User: The target is Response regulatory domain-containing protein: MSTGNAATLTGSRLPLKVLLIEDSAVIRESLSEALGSTGMLEVTGVAETADDAVRTLENDSFDAVIVDIQLRRGSGMDVLSYLHSKGMLEKLMAIVLTNYALATYRKRCQQLGVQHFFDKSLEFDRVIEVLDEFATGRQA

The starting binder, a nanobody numbered sequentially like the target, is: EVQLVESGGGLVQPGRSLTLSCAASGFTSTFPNMGWYRQAPGKQRELVAAINDTSLYYADSVKGRFTISRDNAKNSIYLQMNSLRPEDTALYYCAAWKNFLSGRYWGQGTQVTVSS

Predicted starting complex, target first:
């Protein structure tokens, strides 16, 4: 990005927009802080239920989505199925981040075309790494 | 009070294997995550492998060569290290944690040295 005020110009823009589908306020705060630390990414939407996530995806655009399988109501799998049915997984990066990283969910997510599936307790930092690489690749 | 005791380190030739063990005591179900970190001279401590009830993690540098396992009855984890390289030389620490936000409980470390 040039030194000009690129936010007001046509063309590619940072930060990339992230939808965070996670029902824990503490987790949402930690992810938002970590993702925003480089200036390349911003959490611009949040959802705590599957229905709210789908509604948000219908009304706004995002470059990436982080999805927890277990939500306050509904399943992150329903959100991923929605994204698949709309052909959106070819247009945005979907990352599953969950404490319920069962092998059956991994296989189902792979079948839907989900690019990344991470255990929240073991692989939290992998989410940041993948999204930073994604943002950098978009700018190249 | 949580205590972690590592064992199994030593001096080995490149291409050989070692098994590290870590016995945990004094913890309950509040520490579901356990793993191995390593710290080479002059470098930061890095997570090498980790395990919980549903998932395994391996750093890219050790995938295919190292295997983590857990024996819940003994509150122990193990690291089978195959095809060891000089770059694997480090002090290896067992760790336990509640979630990604929590601090880690650390063992004292066990040295692994890979040299001809």
């Amino acid at each position: 990005m040039s030194t000009g005020n690129a936010a007001t110009l046509t063309g590619s823009r940072l930060p990339l927009k992230v939808l965070l589908i996670e029902d824990s306020a503490v987790i949402r705060e930690s992810l938002s802080e970590a993702l925003g630390s480089t200036g390349m990414l911003e959490v611009t939407g949040v959802a705590e239920t599957a229905d709210d996530a789908v509604r948000t995806l219908e009304n706004d655009s995002f470059d990436a989505v982080i999805v927890d399988i277990q939500l306050r109501r509904g399943s992150g799998m329903d959100v991923l199925s929605y994204l698949h049915s709309k052909g959106m997984l070819e247009k945005l990066m979907a990352i599953v981040l969950t404490n319920y990283a069962l092998a059956t969910y991994r296989k189902r997510c792979q079948q839907l075309g989900v690019q990344h599936f991470f255990d929240k307790s073991l692989e939290f930092d992998r989410v940041i790494e993948v999204l930073d690489e994604f943002a950098t690749g978009r700018q190249a | 009070e949580v205590q972690l005791v590592e064992s199994g380190g030593g001096l080995v030739q490149p291409g050989r294997s070692l098994t590290l063990s870590c016995a945990a005591s004094g913890f309950t179900s509040t520490f579901p995550n356990m793993g191995w970190y390593r710290q080479a001279p002059g470098k930061q401590r890095e997570l090498v492998a980790a395990i919980n009830d549903t998932s395994l993690y391996y750093a890219d540098s050790v995938k295919g060569r190292f295997t983590i396992s857990r024996d819940n009855a003994k509150n122990s984890i193990y690291l089978q290290m195959n095809s060891l390289r000089p770059e694997d030389t480090a002090l290896y620490y067992c760790a336990a944690w509640k979630n990604f936000l929590s601090g880690r409980y650390w063992g004292q470390g066990t040295q692994v040295t890979v040299s001809s």

Expert: All structures and outcomes here are computational predictions, not measurements.

User: The first mutant combines P32A and N33T in the binder's CDR1. P32 has no steady target contact, while N33 rests against target L122. Does the pair strengthen the binder's hold?

Expert: No, predicted binding gets weaker, and the mutant cannot be placed reliably. The mutations may disturb the L122 contact or the loop shape that proline supports, but their effects cannot be separated. The starting binder remains the template.

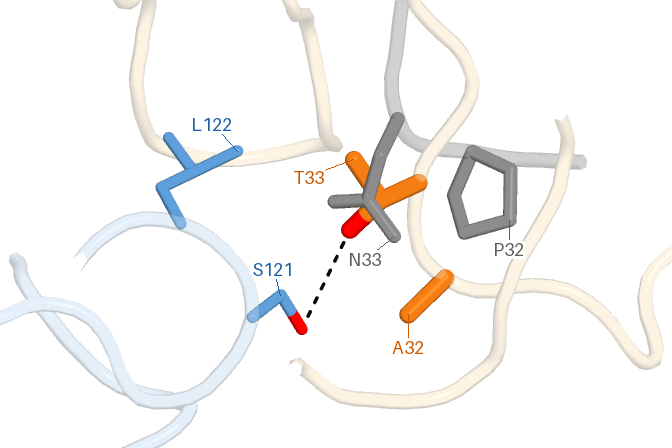
P32A and N33T near target S121 and L122, with old side chains gray, new ones orange and target residues blue. In every panel, a dashed line is a polar contact in that particular model; only those that persist from model to model count as bonds in the text.

User: Binder S55, in CDR2, touches target D119 and hydrogen-bonds to it. Is the S55V version a better binder than the template?

Expert: No, it is predicted to be poorer, with no dependable bound structure. Valine lacks serine's hydroxyl, so it probably leaves the target carboxylate facing a greasy group instead of a hydrogen-bond donor.

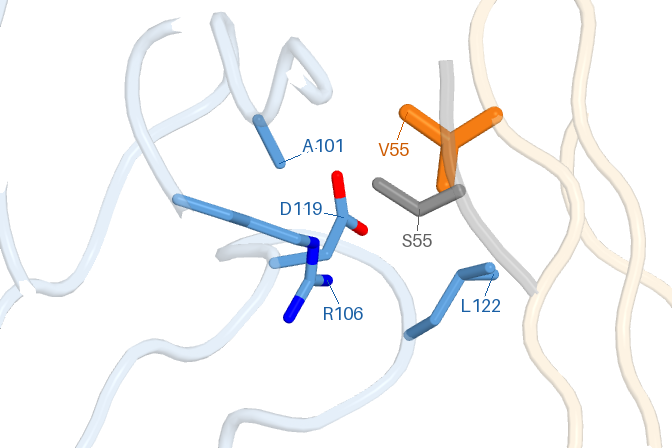
S55V with target A101, R106, D119 and L122.

User: In CDR3, binder W97 hydrogen-bonds to the backbone of target S121. Would W97Q be expected to raise or lower binding?

Expert: Lower it, most likely. The mutant's position on the target is uncertain. Glutamine can also donate a hydrogen bond, which suggests that the bulk or rigid geometry of tryptophan matters.

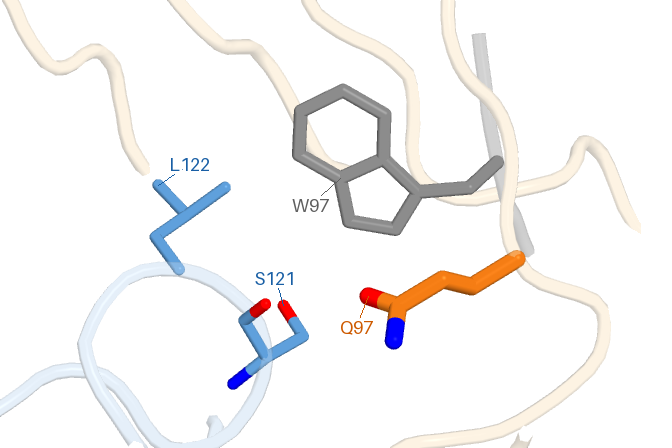
W97Q beside target S121 and L122.

User: Binder N52, in CDR2, hydrogen-bonds to target D119 and lies against target L122. Predict the effect of N52I on complex formation.

Expert: Complex formation is predicted to be disfavoured, and no convincing arrangement emerges. Isoleucine might suit a neighbouring leucine, but it cannot hydrogen-bond to D119, which is the likely cost.

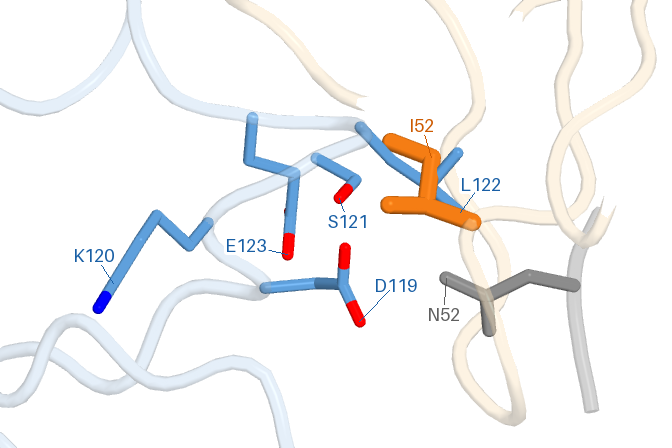
N52I laid onto the template's pose, beside target D119, S121 and L122.

User: Binder N99, in CDR3, only grazes target S121. Does N99Y improve recognition of the target?

Expert: Yes, predicted recognition improves, and this mutant becomes the template. Y99 itself makes no lasting contact. Elsewhere, binder L101 meets target S30, while binder Y57 loses target R126 and binder F100 loses target I27 and K120. These contacts do not explain the gain, which may be an indirect effect on the loop.

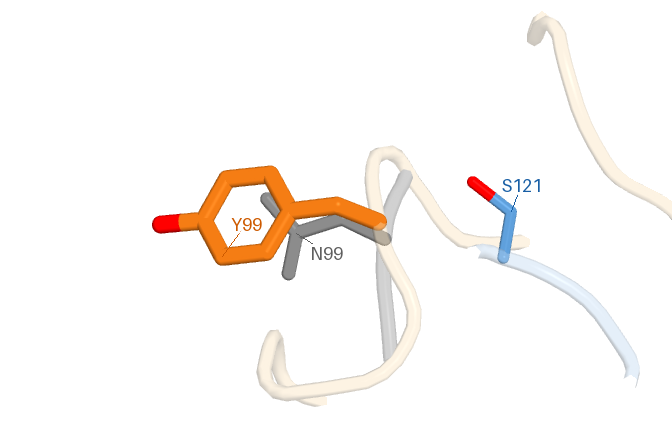
N99Y near target S121.

User: Binder F100, also in CDR3, now sits against target S121 and F124. I need a binder at least as good as the template. Does F100W clear that bar?

Expert: Yes, it is predicted to surpass it, and is carried forward. W100 keeps those contacts and extends to target L122 and D125, so the larger ring probably covers this partly hydrophobic patch more fully. Binder T54 also gains a hydrogen bond to target D119, and binder Y57 regains target R126.

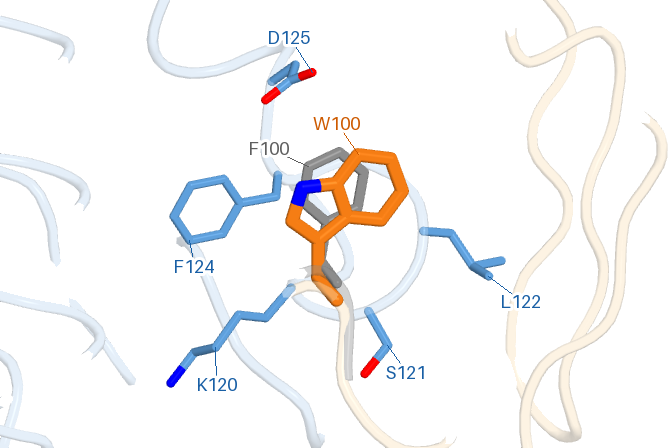
F100W with target S121, L122, F124 and D125.

User: T54Q replaces that CDR2 threonine bonded to target D119. Does it strengthen the hold on the target?

Expert: Yes, modelled binding strengthens, and Q54 joins the template. It trades the D119 bond for hydrogen bonds to the backbone of target N99 and A101, and nestles against target A101 and L102. The longer, neutral side chain seems to reach a loop backbone that threonine does not.

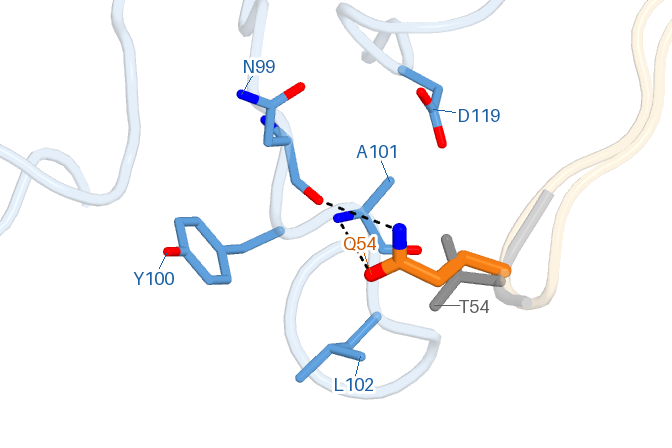
T54Q with target N99, A101, L102 and D119.

User: Binder Y57, in CDR2, touches target E123 and R126, while binder Y99 has no steady partner. Is the mutant with Y57R and Y99D a better binder?

Expert: Yes, it is predicted to be better, and both mutations are kept. R57 forms a salt bridge with target D125, hydrogen-bonds to the backbone of target L122 and touches E123, though it lies near the target's positive R126. Binder D99 just brushes target S121, and binder L101 adds target F124. The salt bridge is a plausible cause, but this mutant isolates neither mutation.

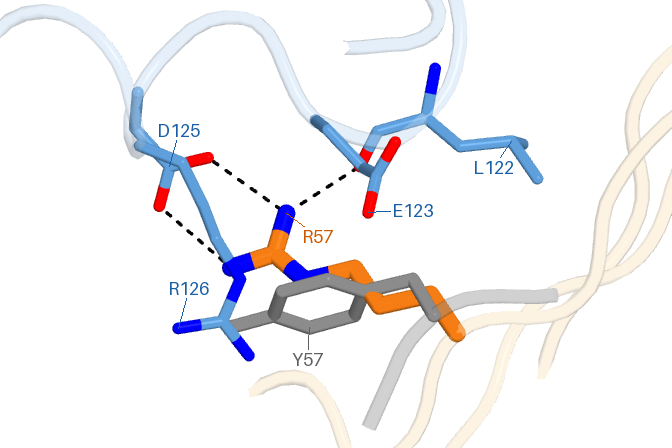
Y57R with target L122, E123, D125 and R126.

User: R57G removes the side chain that engages target L122, E123 and D125. Should that raise or lower binding relative to the template?

Expert: Lower it, by a large predicted margin, leaving no trustworthy placement. Glycine offers neither charge nor side-chain packing, and may also loosen the binder's backbone. R57 stays.

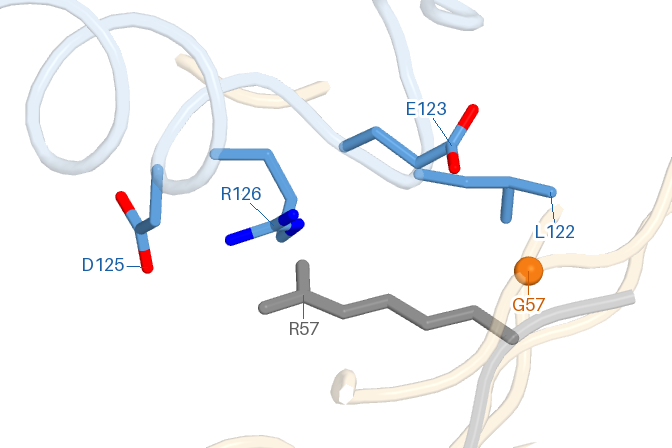
R57G with target L122, E123, D125 and R126.

User: R57K keeps a positive charge where arginine pairs with target D125. What is the prediction for complex formation?

Expert: It is predicted to be strongly disfavoured. Yet K57 retains the salt bridge, the bond to target L122's backbone and the contact with target E123, and binder K63 no longer sits near the like charge of target R126. The contacts do not account for the drop. Arginine's flat, branched tip may fit in a way lysine's does not.

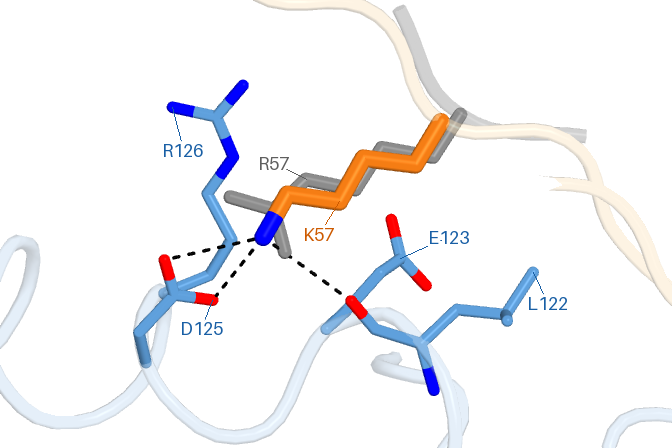
R57K with target L122, E123, D125 and R126.

User: Binder R57 bridges to target D125, and binder L101, in CDR3, lies against target I27, S30 and F124. Do R57Y and L101D together improve recognition?

Expert: No, predicted recognition worsens greatly. Y57 touches only target L122, and D101 only target V26. Binder W100 shifts from target S121, L122 and D125 toward I27 and S30, while binder D60 gains a salt bridge with target R126. Losing the D125 pairing and putting a charge on a hydrophobic patch could both hurt, in unknown proportions.

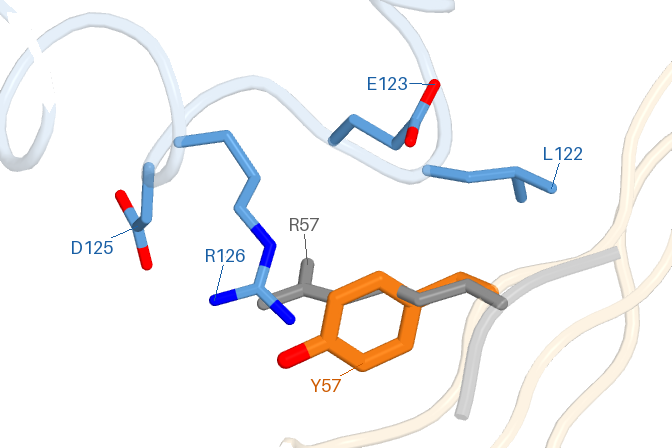
R57Y with target L122, E123, D125 and R126.

User: Binder N33 still rests on target L122. Is N33I at least as good as the template?

Expert: No, it is predicted to fall far short. I33 contacts target S121 instead, while binder N52 gains a hydrogen bond to S121 and binder R57 presses against target R126. A branched, nonpolar side chain may upset the fit around L122, despite the added contacts.

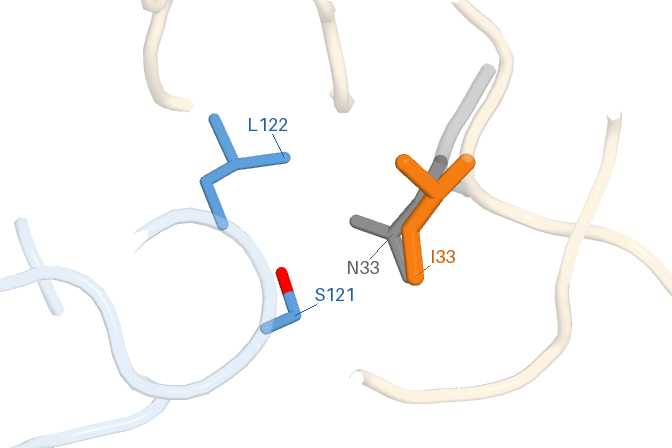
N33I beside target S121 and L122.

User: Binder Q54 bonds to the backbone of target N99 and A101, and binder R57 pairs with target D125. Does Q54R with R57Y strengthen binding?

Expert: No, computed binding gets weaker. R54 forms a salt bridge with target D119 and hydrogen-bonds to target N99 and S121, but loses the bond to target A101 and the contact with L102. Y57 touches target L122, E123 and R126 without a salt bridge. The new interactions apparently do not repay the losses, though neither mutation can be blamed alone.

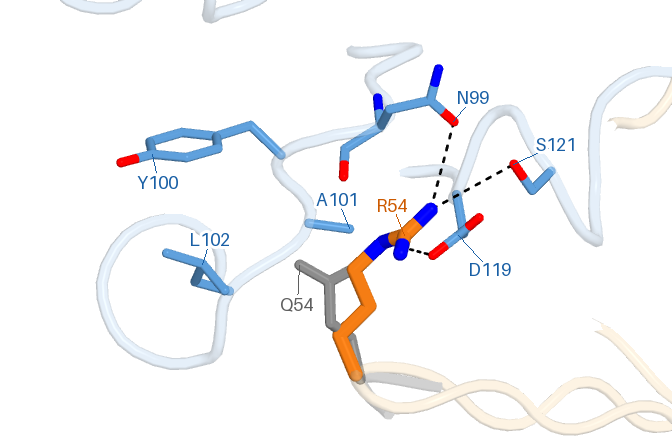
Q54R with target N99, A101, L102, D119 and S121.

User: L101I changes the binder leucine that touches target I27, S30 and F124. Is this version a better binder?

Expert: No, they are predicted to be on par, so the template keeps leucine. I101 holds target I27 and F124 and exchanges S30 for V26. This patch seems to accept either hydrophobic shape.

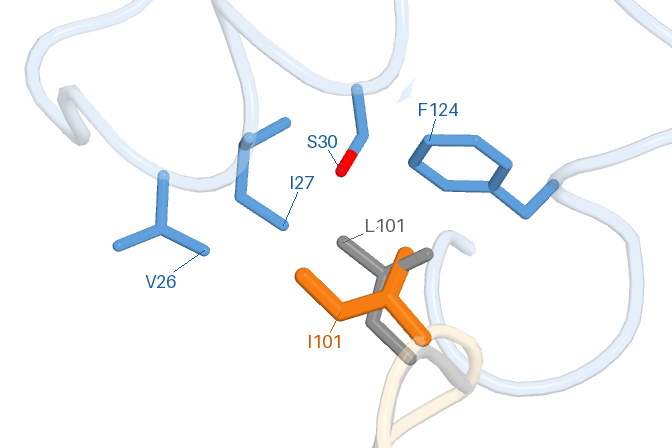
L101I with target V26, I27, S30 and F124.

User: Would N33M, replacing the binder asparagine against target L122, be expected to raise or lower binding?

Expert: Lower it, and the predicted loss is large. No reliable complex is available to inspect. Taken with isoleucine, methionine suggests that this position prefers asparagine's compact, polar shape to a hydrophobic side chain.

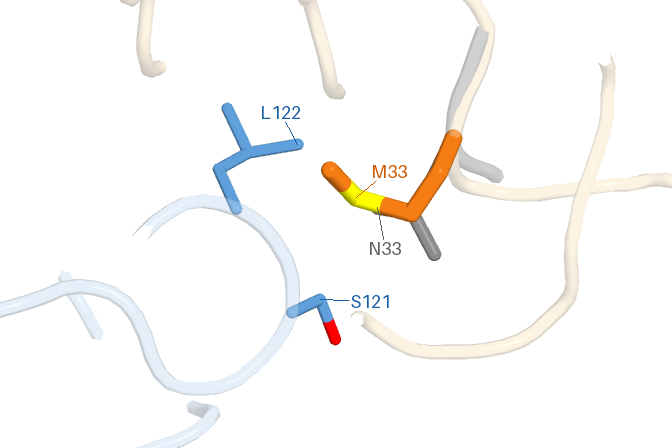
N33M laid onto the template's pose, beside target S121 and L122.

User: Which design is best overall?

Expert: The template carrying T54Q, Y57R, N99D and F100W, which is predicted to bind far better than the start: EVQLVESGGGLVQPGRSLTLSCAASGFTSTFPNMGWYRQAPGKQRELVAAINDQSLRYADSVKGRFTISRDNAKNSIYLQMNSLRPEDTALYYCAAWKDWLSGRYWGQGTQVTVSS

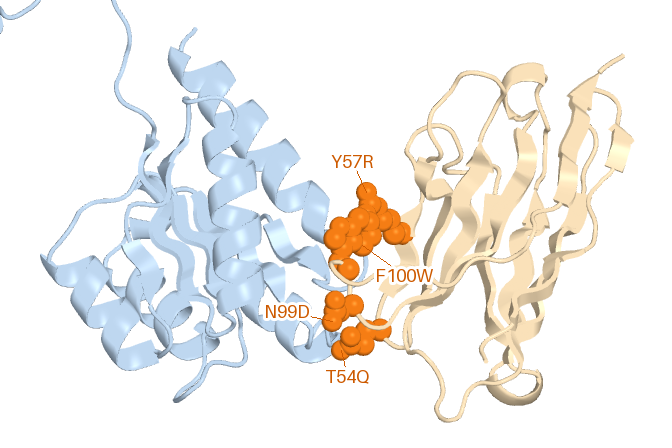
The final complex, with the target pale blue, the binder pale orange and side chains that differ from the start as orange spheres.

User: What does this target want from a binder?

Expert: The predictions favour an interface centred on target D119 through D125. Binder N52 and S55 supply small hydrogen-bonding side chains for target D119, with S55 also bonding to target R106, and binder Q54 reaches the backbone of target N99 and A101. Binder N33, A50 and N52 surround target L122, while binder W97 bonds to the backbone of target S121.

They also favour arginine at binder position 57, facing target D125, a broad aromatic ring at 100, and leucine or isoleucine at 101, against target I27 and F124. Binder position 99 contributes little direct contact.

The predictions argue against hydrophobic replacements at binder positions 33, 52 and 55, glutamine at 97, and glycine or even lysine at 57. Aspartate at 101 and arginine at 54 are suspect, but each appears only alongside R57Y.